# Substitutions in a minibinder against a MarR family protein

The target is a MarR family protein from Gammaproteobacteria.

Target sequence: MDGIKSQDLGLLLKLVSLQKREAQGQADNGQKAWPYDWQDWGGEGDESLEWQIRDDFSDEFFPATVYTVRSLESETGIGKSQVSNSLRRCLDVGLAKKDRKSGVPRVNAKRLYEFIVYGAKYVFPAKPGPLVRGIGTSFAAPVLEHRLFSAGEWLPVWPDARGNNKGLEISPLFKTVGHAVRRDPELYALLALVDAIRIGGSREANLAKDLLEKHMDVSE

Starting binder sequence: SIRDRIRERLEENDSDDFERFEAFVENFRKHFGDDPELFRLFMRVFLSSAGVDDFDDDDLDELFRES

A model of the two together, with the target as the first chain:
Amino acid sequence: MDGIKSQDLGLLLKLVSLQKREAQGQADNGQKAWPYDWQDWGGEGDESLEWQIRDDFSDEFFPATVYTVRSLESETGIGKSQVSNSLRRCLDVGLAKKDRKSGVPRVNAKRLYEFIVYGAKYVFPAKPGPLVRGIGTSFAAPVLEHRLFSAGEWLPVWPDARGNNKGLEISPLFKTVGHAVRRDPELYALLALVDAIRIGGSREANLAKDLLEKHMDVSE
Amino acid sequence: SIRDRIRERLEENDSDDFERFEAFVENFRKHFGDDPELFRLFMRVFLSSAGVDDFDDDDLDELFRES
Repeated sequence: MDGIKSQDLGLLLKLVSLQKREAQGQADNGQKAWPYDWQDWGGEGDESLEWQIRDDFSDEFFPATVYTVRSLESETGIGKSQVSNSLRRCLDVGLAKKDRKSGVPRVNAKRLYEFIVYGAKYVFPAKPGPLVRGIGTSFAAPVLEHRLFSAGEWLPVWPDARGNNKGLEISPLFKTVGHAVRRDPELYALLALVDAIRIGGSREANLAKDLLEKHMDVSE
Repeated sequence: SIRDRIRERLEENDSDDFERFEAFVENFRKHFGDDPELFRLFMRVFLSSAGVDDFDDDDLDELFRES
């Protein structure tokens, strides 16, 4: 029987991002979603900017089509068959369930948070690797920027040829993380907080746990 | 014992996997009470990540109850 893979965790966090926006009816405007220089990463065509503008103005209707396998593939870069298998695994173990009215997948946010905080560093550990170009994660991401930075330390990054940083490689939860975070700033925040927990420095992990609880809107 | 069987399987792959497993179980027991469903979820995810898939729910329930 297949168990949850690290890619499944990434997809669940994408679902958290979508659920949060659906429940609130708006993007978290004015929050530092992106580094100032993020557009210098990718060159021309700016699909992430179009997404950001569209979502900021679309608070009257939240289409169920954003939860389809096709939309999740487009937004995350995870292939359609992999998305479908991931959703099945998440439904089977109870980390997600189908909404009774709409049929869309919904994350069990409390169970997911508990696994991330108390389990993820043991199951999907992250160790700093070689120096590479990439996208800042953990304390190098905007969600944690200026809260934890120590002078003289190399930044943790996901390897990405268009990334805006040079730093120590952290293996991402899924291979297409660069595609996904360019399209979804809340997902970027969630993934970076999870990496701070996976890497496991006490100060970084404790702050990330507190922020993640708020970002996932976990309630008793 | 289930724990001994898990050790044998994990040591076939990576020498650190069993140390991570023990730390994972210890951390679970420290922070959660009697929650066998959550324990099975955590164990399924850990064991699958290490390529171990030959333990069923009864095995994991027995592991959960070991003193």

All structures and binding outcomes here are computed predictions, untested by experiment.

## Round 1: F42L

Leucine replaces Phe42 in the binder's third helix, and the modelled interaction gets weaker. The phenyl ring lies against target Glu114, Phe115 and Tyr118, whereas leucine reaches only Phe115. Binder Leu38 and Val45 gain contacts, but Phe24, Leu41 and Ser48 lose some. The reduced reach, particularly toward target Tyr118, may account for the decline. Phe42 stays.

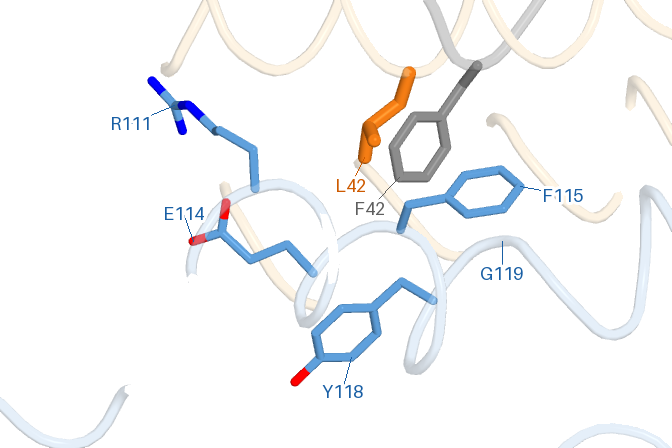
F42L is shown with the old side chain in gray, the new one in orange, and target Arg111, Glu114, Phe115, Tyr118 and Gly119 in blue. Each close-up shows one of several predicted models, with close polar atoms joined by dashes; the text goes by what most predictions agree on, which may be fewer bonds.

## Round 2: D53S

Changing Asp53 to serine in a binder loop leaves predicted binding about the same. Either side chain only grazes target Met1, so the negative charge probably contributes little here. The substitution is not kept.

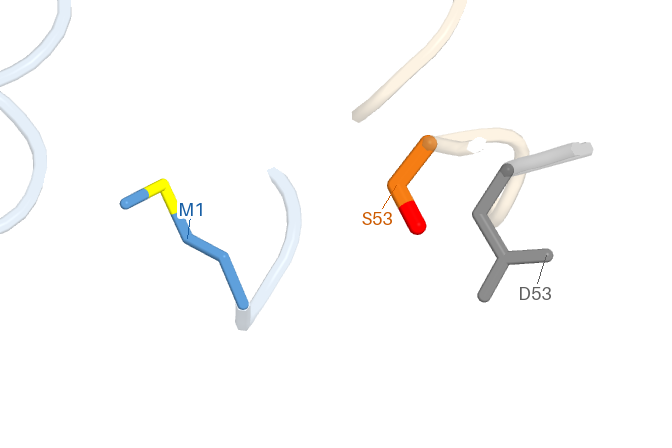
D53S is shown near target Met1.

## Round 3: F32L

Leucine in place of Phe32, in the binder's second helix, is predicted to boost binding. Both residues rest against target Glu114 and Tyr118, so the contacts alone do not explain the gain. A smaller, more flexible hydrophobic side chain may fit the same space more comfortably. The F32L variant becomes the best design so far.

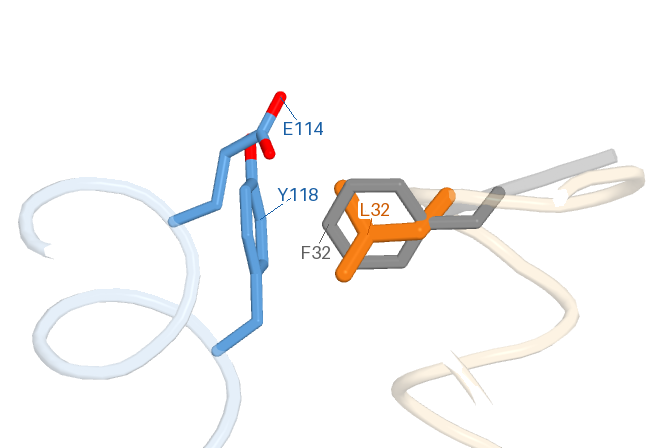
F32L is shown beside target Glu114 and Tyr118.

## Round 4: R20Y

With tyrosine replacing Arg20 in the binder's second helix, the modelled interaction weakens. Arginine forms a hydrogen bond to the backbone of target Tyr122, while the new ring simply leans on that residue. Binder Phe24 and Val45 also lose contact with target Val123, and binder Phe42 with target Tyr118. Aromatic packing seems a poor trade for a long, flexible hydrogen bond donor, and Arg20 remains.

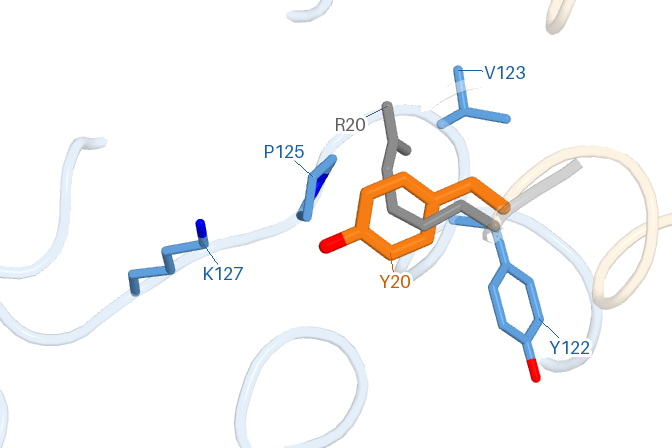
R20Y is shown with target Tyr122, Val123, Pro125 and Lys127.

## Round 5: H31M

Swapping His31 for methionine in the binder's second helix is predicted to diminish binding sharply. Methionine touches target Tyr118 as histidine does, but other contacts disappear: binder Phe24, Leu32 and Phe42 separate from target Val123, Glu114 and Tyr118, respectively. The flat, polar imidazole may sit against the tyrosine in a way that supports the surrounding packing, which a flexible thioether chain might not reproduce. His31 is retained.

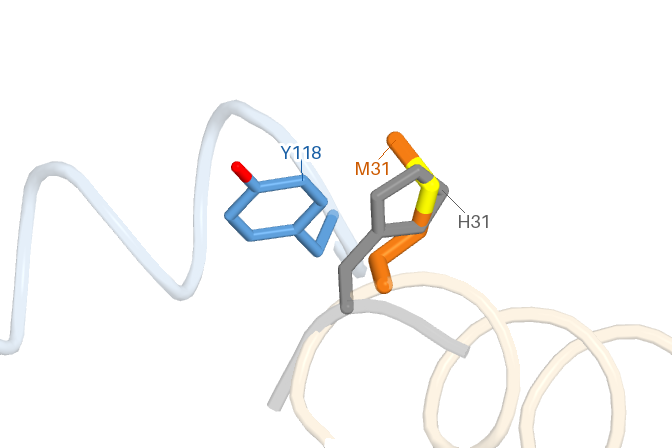
H31M is shown next to target Tyr118.

## Round 6: L41M

Methionine at position 41, in the binder's third helix, makes little difference to the modelled interaction. Like the original leucine, it covers target Val93 and Leu95, which suggests that this patch accepts either hydrophobic chain. Binder Phe42 loses touch with target Tyr118, and binder Val45 with target Phe124, at no clear cost. The best design so far keeps Leu41.

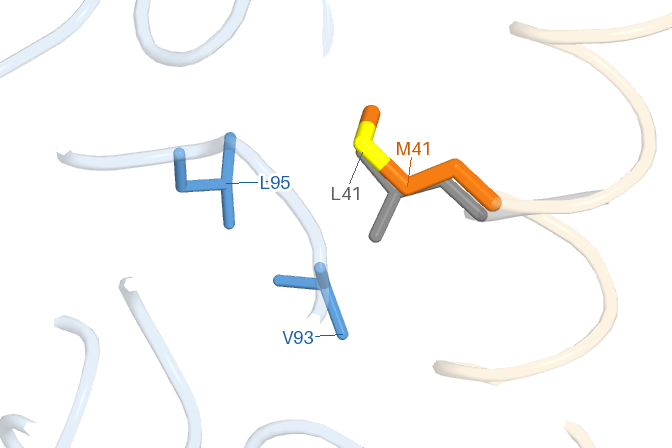
L41M is shown with target Val93 and Leu95.

## Round 7: L32V

Shortening the binder's Leu32 to valine makes the modelled interaction weaker. Valine still meets target Tyr118 but no longer reaches Glu114. It is probably too short to span both, and its branch near the backbone is also less favorable in a helix. Leu32 stays.

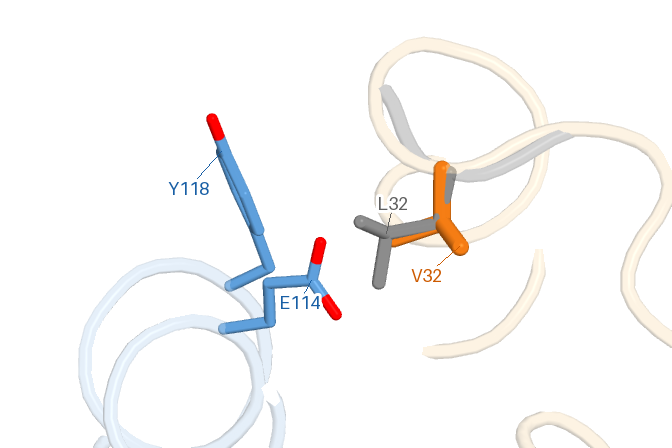
L32V is shown beside target Glu114 and Tyr118.

## Round 8: L41N

Asparagine takes the place of binder Leu41, and predicted binding diminishes. The amide adds a hydrogen bond to the backbone of target Val93 and remains against that residue, but contact with target Leu95 is gone. Binder Phe42 also loses target Tyr118, and binder Val45 loses target Val123 and Phe124. Since methionine is tolerated here, hydrophobic coverage appears to be worth more than the new hydrogen bond. The substitution is dropped.

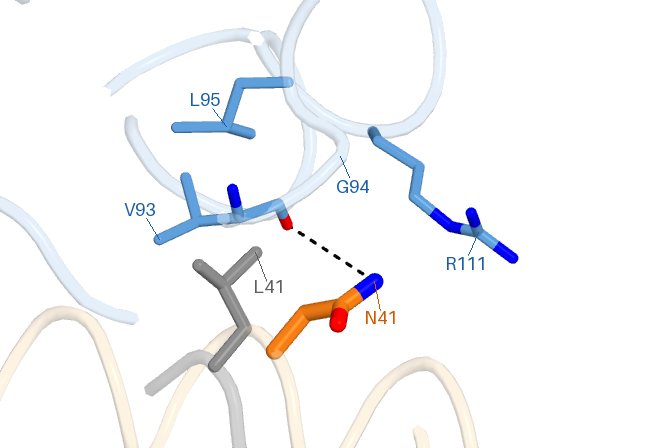
L41N is shown with target Val93, Gly94, Leu95 and Arg111.

## Round 9: F24L

When Phe24 in the binder's second helix becomes leucine, the modelled interaction gets stronger. Leucine keeps the contacts with target Gly119 and Tyr122 but gives up Val123, as does binder Val45. Meanwhile, binder Leu38 comes up against target Glu114, and binder Phe42 against target Gly119. Removing the bulky ring may let the third helix settle closer to this stretch of the target. The best design so far now carries F24L/F32L.

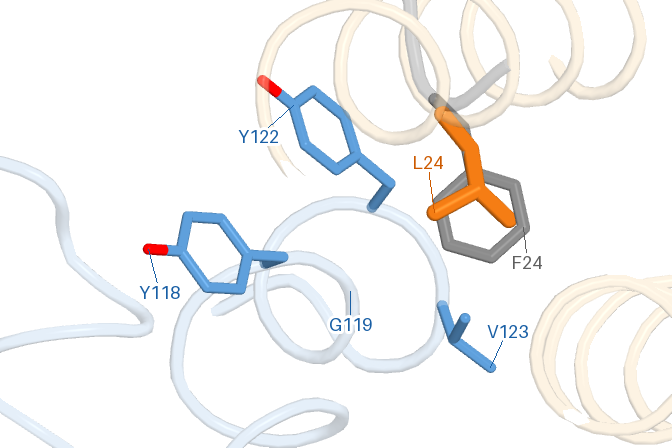
F24L is shown with target Tyr118, Gly119, Tyr122 and Val123.

## Round 10: R44H

Histidine replaces Arg44 in the binder's third helix, with essentially no change in predicted binding. Arginine only brushes target Asp92 and Val93, while histidine rests on target Met1. Neither arrangement seems to offer an advantage, and Arg44 is carried forward.

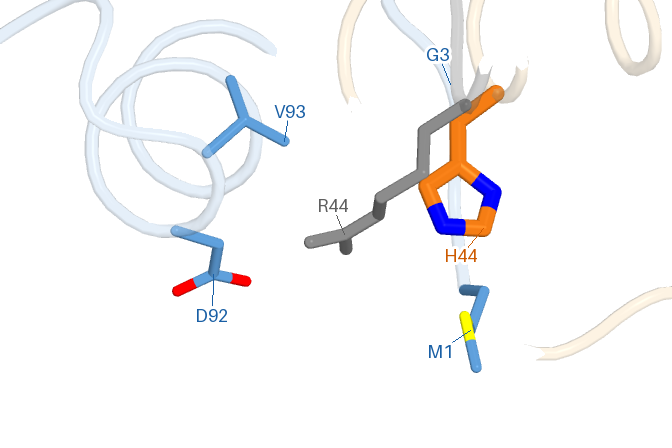
R44H is shown with target Met1, Gly3, Asp92 and Val93.

## Round 11: A23I

Enlarging Ala23 to isoleucine in the binder's second helix is predicted to diminish binding. Both side chains touch target Tyr122, but binder Asn27, a helical turn away, loses its own contact with that tyrosine. The bulky, branched side chain may crowd the ring and disturb its fit. Ala23 remains.

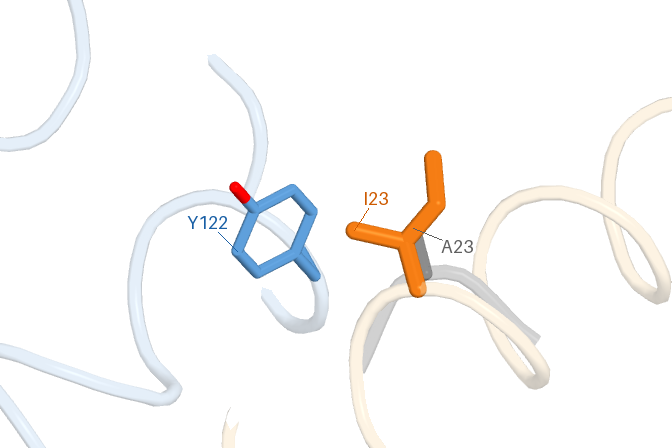
A23I is shown next to target Tyr122.

## Round 12: F42I

Isoleucine in place of binder Phe42 leaves the modelled interaction roughly level with the best design so far. It loses target Glu114 but holds on to Phe115, Tyr118 and Gly119. Keeping Tyr118 may be what distinguishes it from leucine in round 1, although the surrounding binder sequence has also changed.

Elsewhere the changes are mixed. Binder Leu41 and Val45 gain contacts, Leu24 and Ser48 lose some, and Asn27 loses its hydrogen bond to the backbone of target Tyr118. Binder Asp35 also comes near the similarly charged target Glu114. Phe42 is retained.

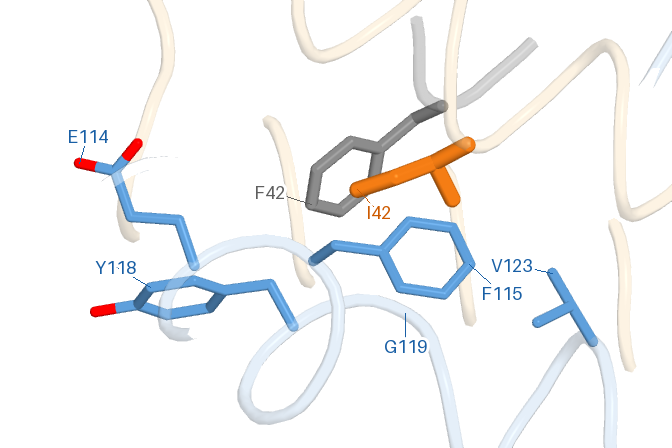
F42I is shown with target Glu114, Phe115, Tyr118, Gly119 and Val123.

## Round 13: L32Q

Putting glutamine in place of binder Leu32 weakens the modelled interaction. As with valine, the contact with target Tyr118 survives and the one with Glu114 does not. Glutamine has enough length, so its polar amide may be less suited to lying along the glutamate's hydrocarbon portion. Leucine stays.

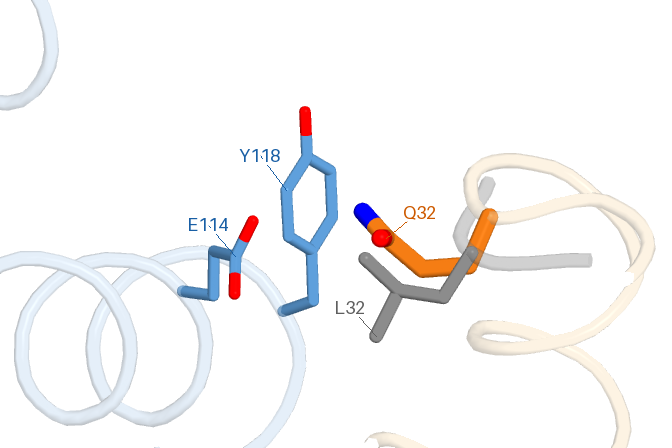
L32Q is shown beside target Glu114 and Tyr118.

## Round 14: A23S

Binder Ala23 becomes serine, and predicted binding holds about steady. Serine sits against target Tyr122 like alanine and, unlike isoleucine, leaves the contact from binder Asn27 intact. Small size seems to matter more than polarity here. The substitution is not adopted.

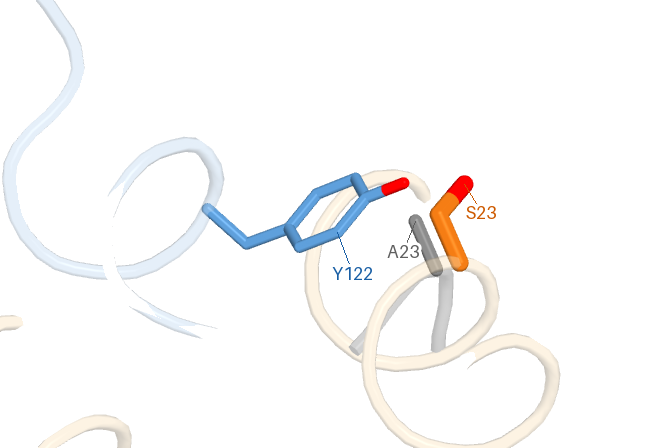
A23S is shown next to target Tyr122.

## Round 15: S49A

Replacing Ser49 with alanine in the binder's third helix strengthens the modelled interaction. Serine only skims target Val123 and Phe124, and alanine makes similarly faint contact with these and Ile4. Binder Arg44 gains a hydrogen bond to the backbone of target Val93, while binder Val45 and Ser48 lose contact with target Ile4 and Gly3, respectively. The gain may reflect that new bond, alanine's preference for helices, or the removal of a hydroxyl from nonpolar surroundings. S49A is kept.

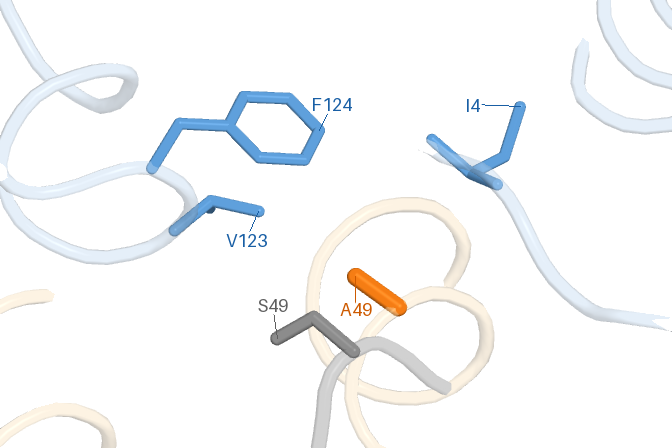
S49A is shown with target Ile4, Val123 and Phe124.

## Final design: F24L/F32L/S49A

The best design overall carries F24L/F32L/S49A. Its modelled interaction is far stronger than that of the starting binder, and its interface is predicted with confidence.

Final binder sequence: SIRDRIRERLEENDSDDFERFEALVENFRKHLGDDPELFRLFMRVFLSAAGVDDFDDDDLDELFRES

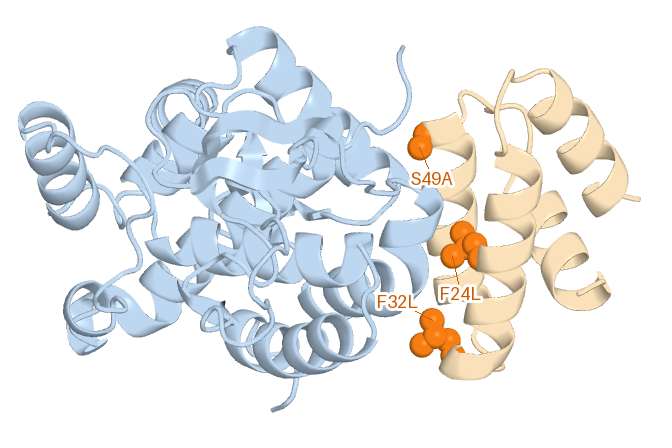
The final complex is shown with the target in pale blue, the binder in pale orange, and the F24L/F32L/S49A side chains as orange spheres.

## What this target wants from a binder

The predictions favor a pair of binder helices covering the target's helical surface from Arg111 to Val123, along with the patch around Val93 and Leu95.

On the binder's second helix, Arg20 and Asn27 form hydrogen bonds to the backbones of target Tyr122 and Tyr118, respectively, and His31 lies against Tyr118. Position 23 favors a small residue, alanine or serine, beside target Tyr122. Leucine is preferred to phenylalanine at positions 24 and 32. At 32 it also outperforms valine and glutamine, though its contact with target Glu114 is absent from the final model and may not be the whole reason.

On the binder's third helix, position 41 favors a hydrophobic chain, leucine or methionine, that reaches target Leu95. Position 42 accepts phenylalanine or isoleucine spanning target Phe115 and Tyr118, and position 49 prefers alanine to serine. Binder Glu37 forms a salt bridge with target Arg111, and binder Leu38, Val45 and Phe46 add packing, though none of these is varied. Positions 44 and 53 tolerate the substitutions tried.

The predictions argue most strongly against methionine at binder position 31. They also disfavor tyrosine at 20, isoleucine at 23, a short or polar side chain at 32, asparagine at 41 and leucine at 42.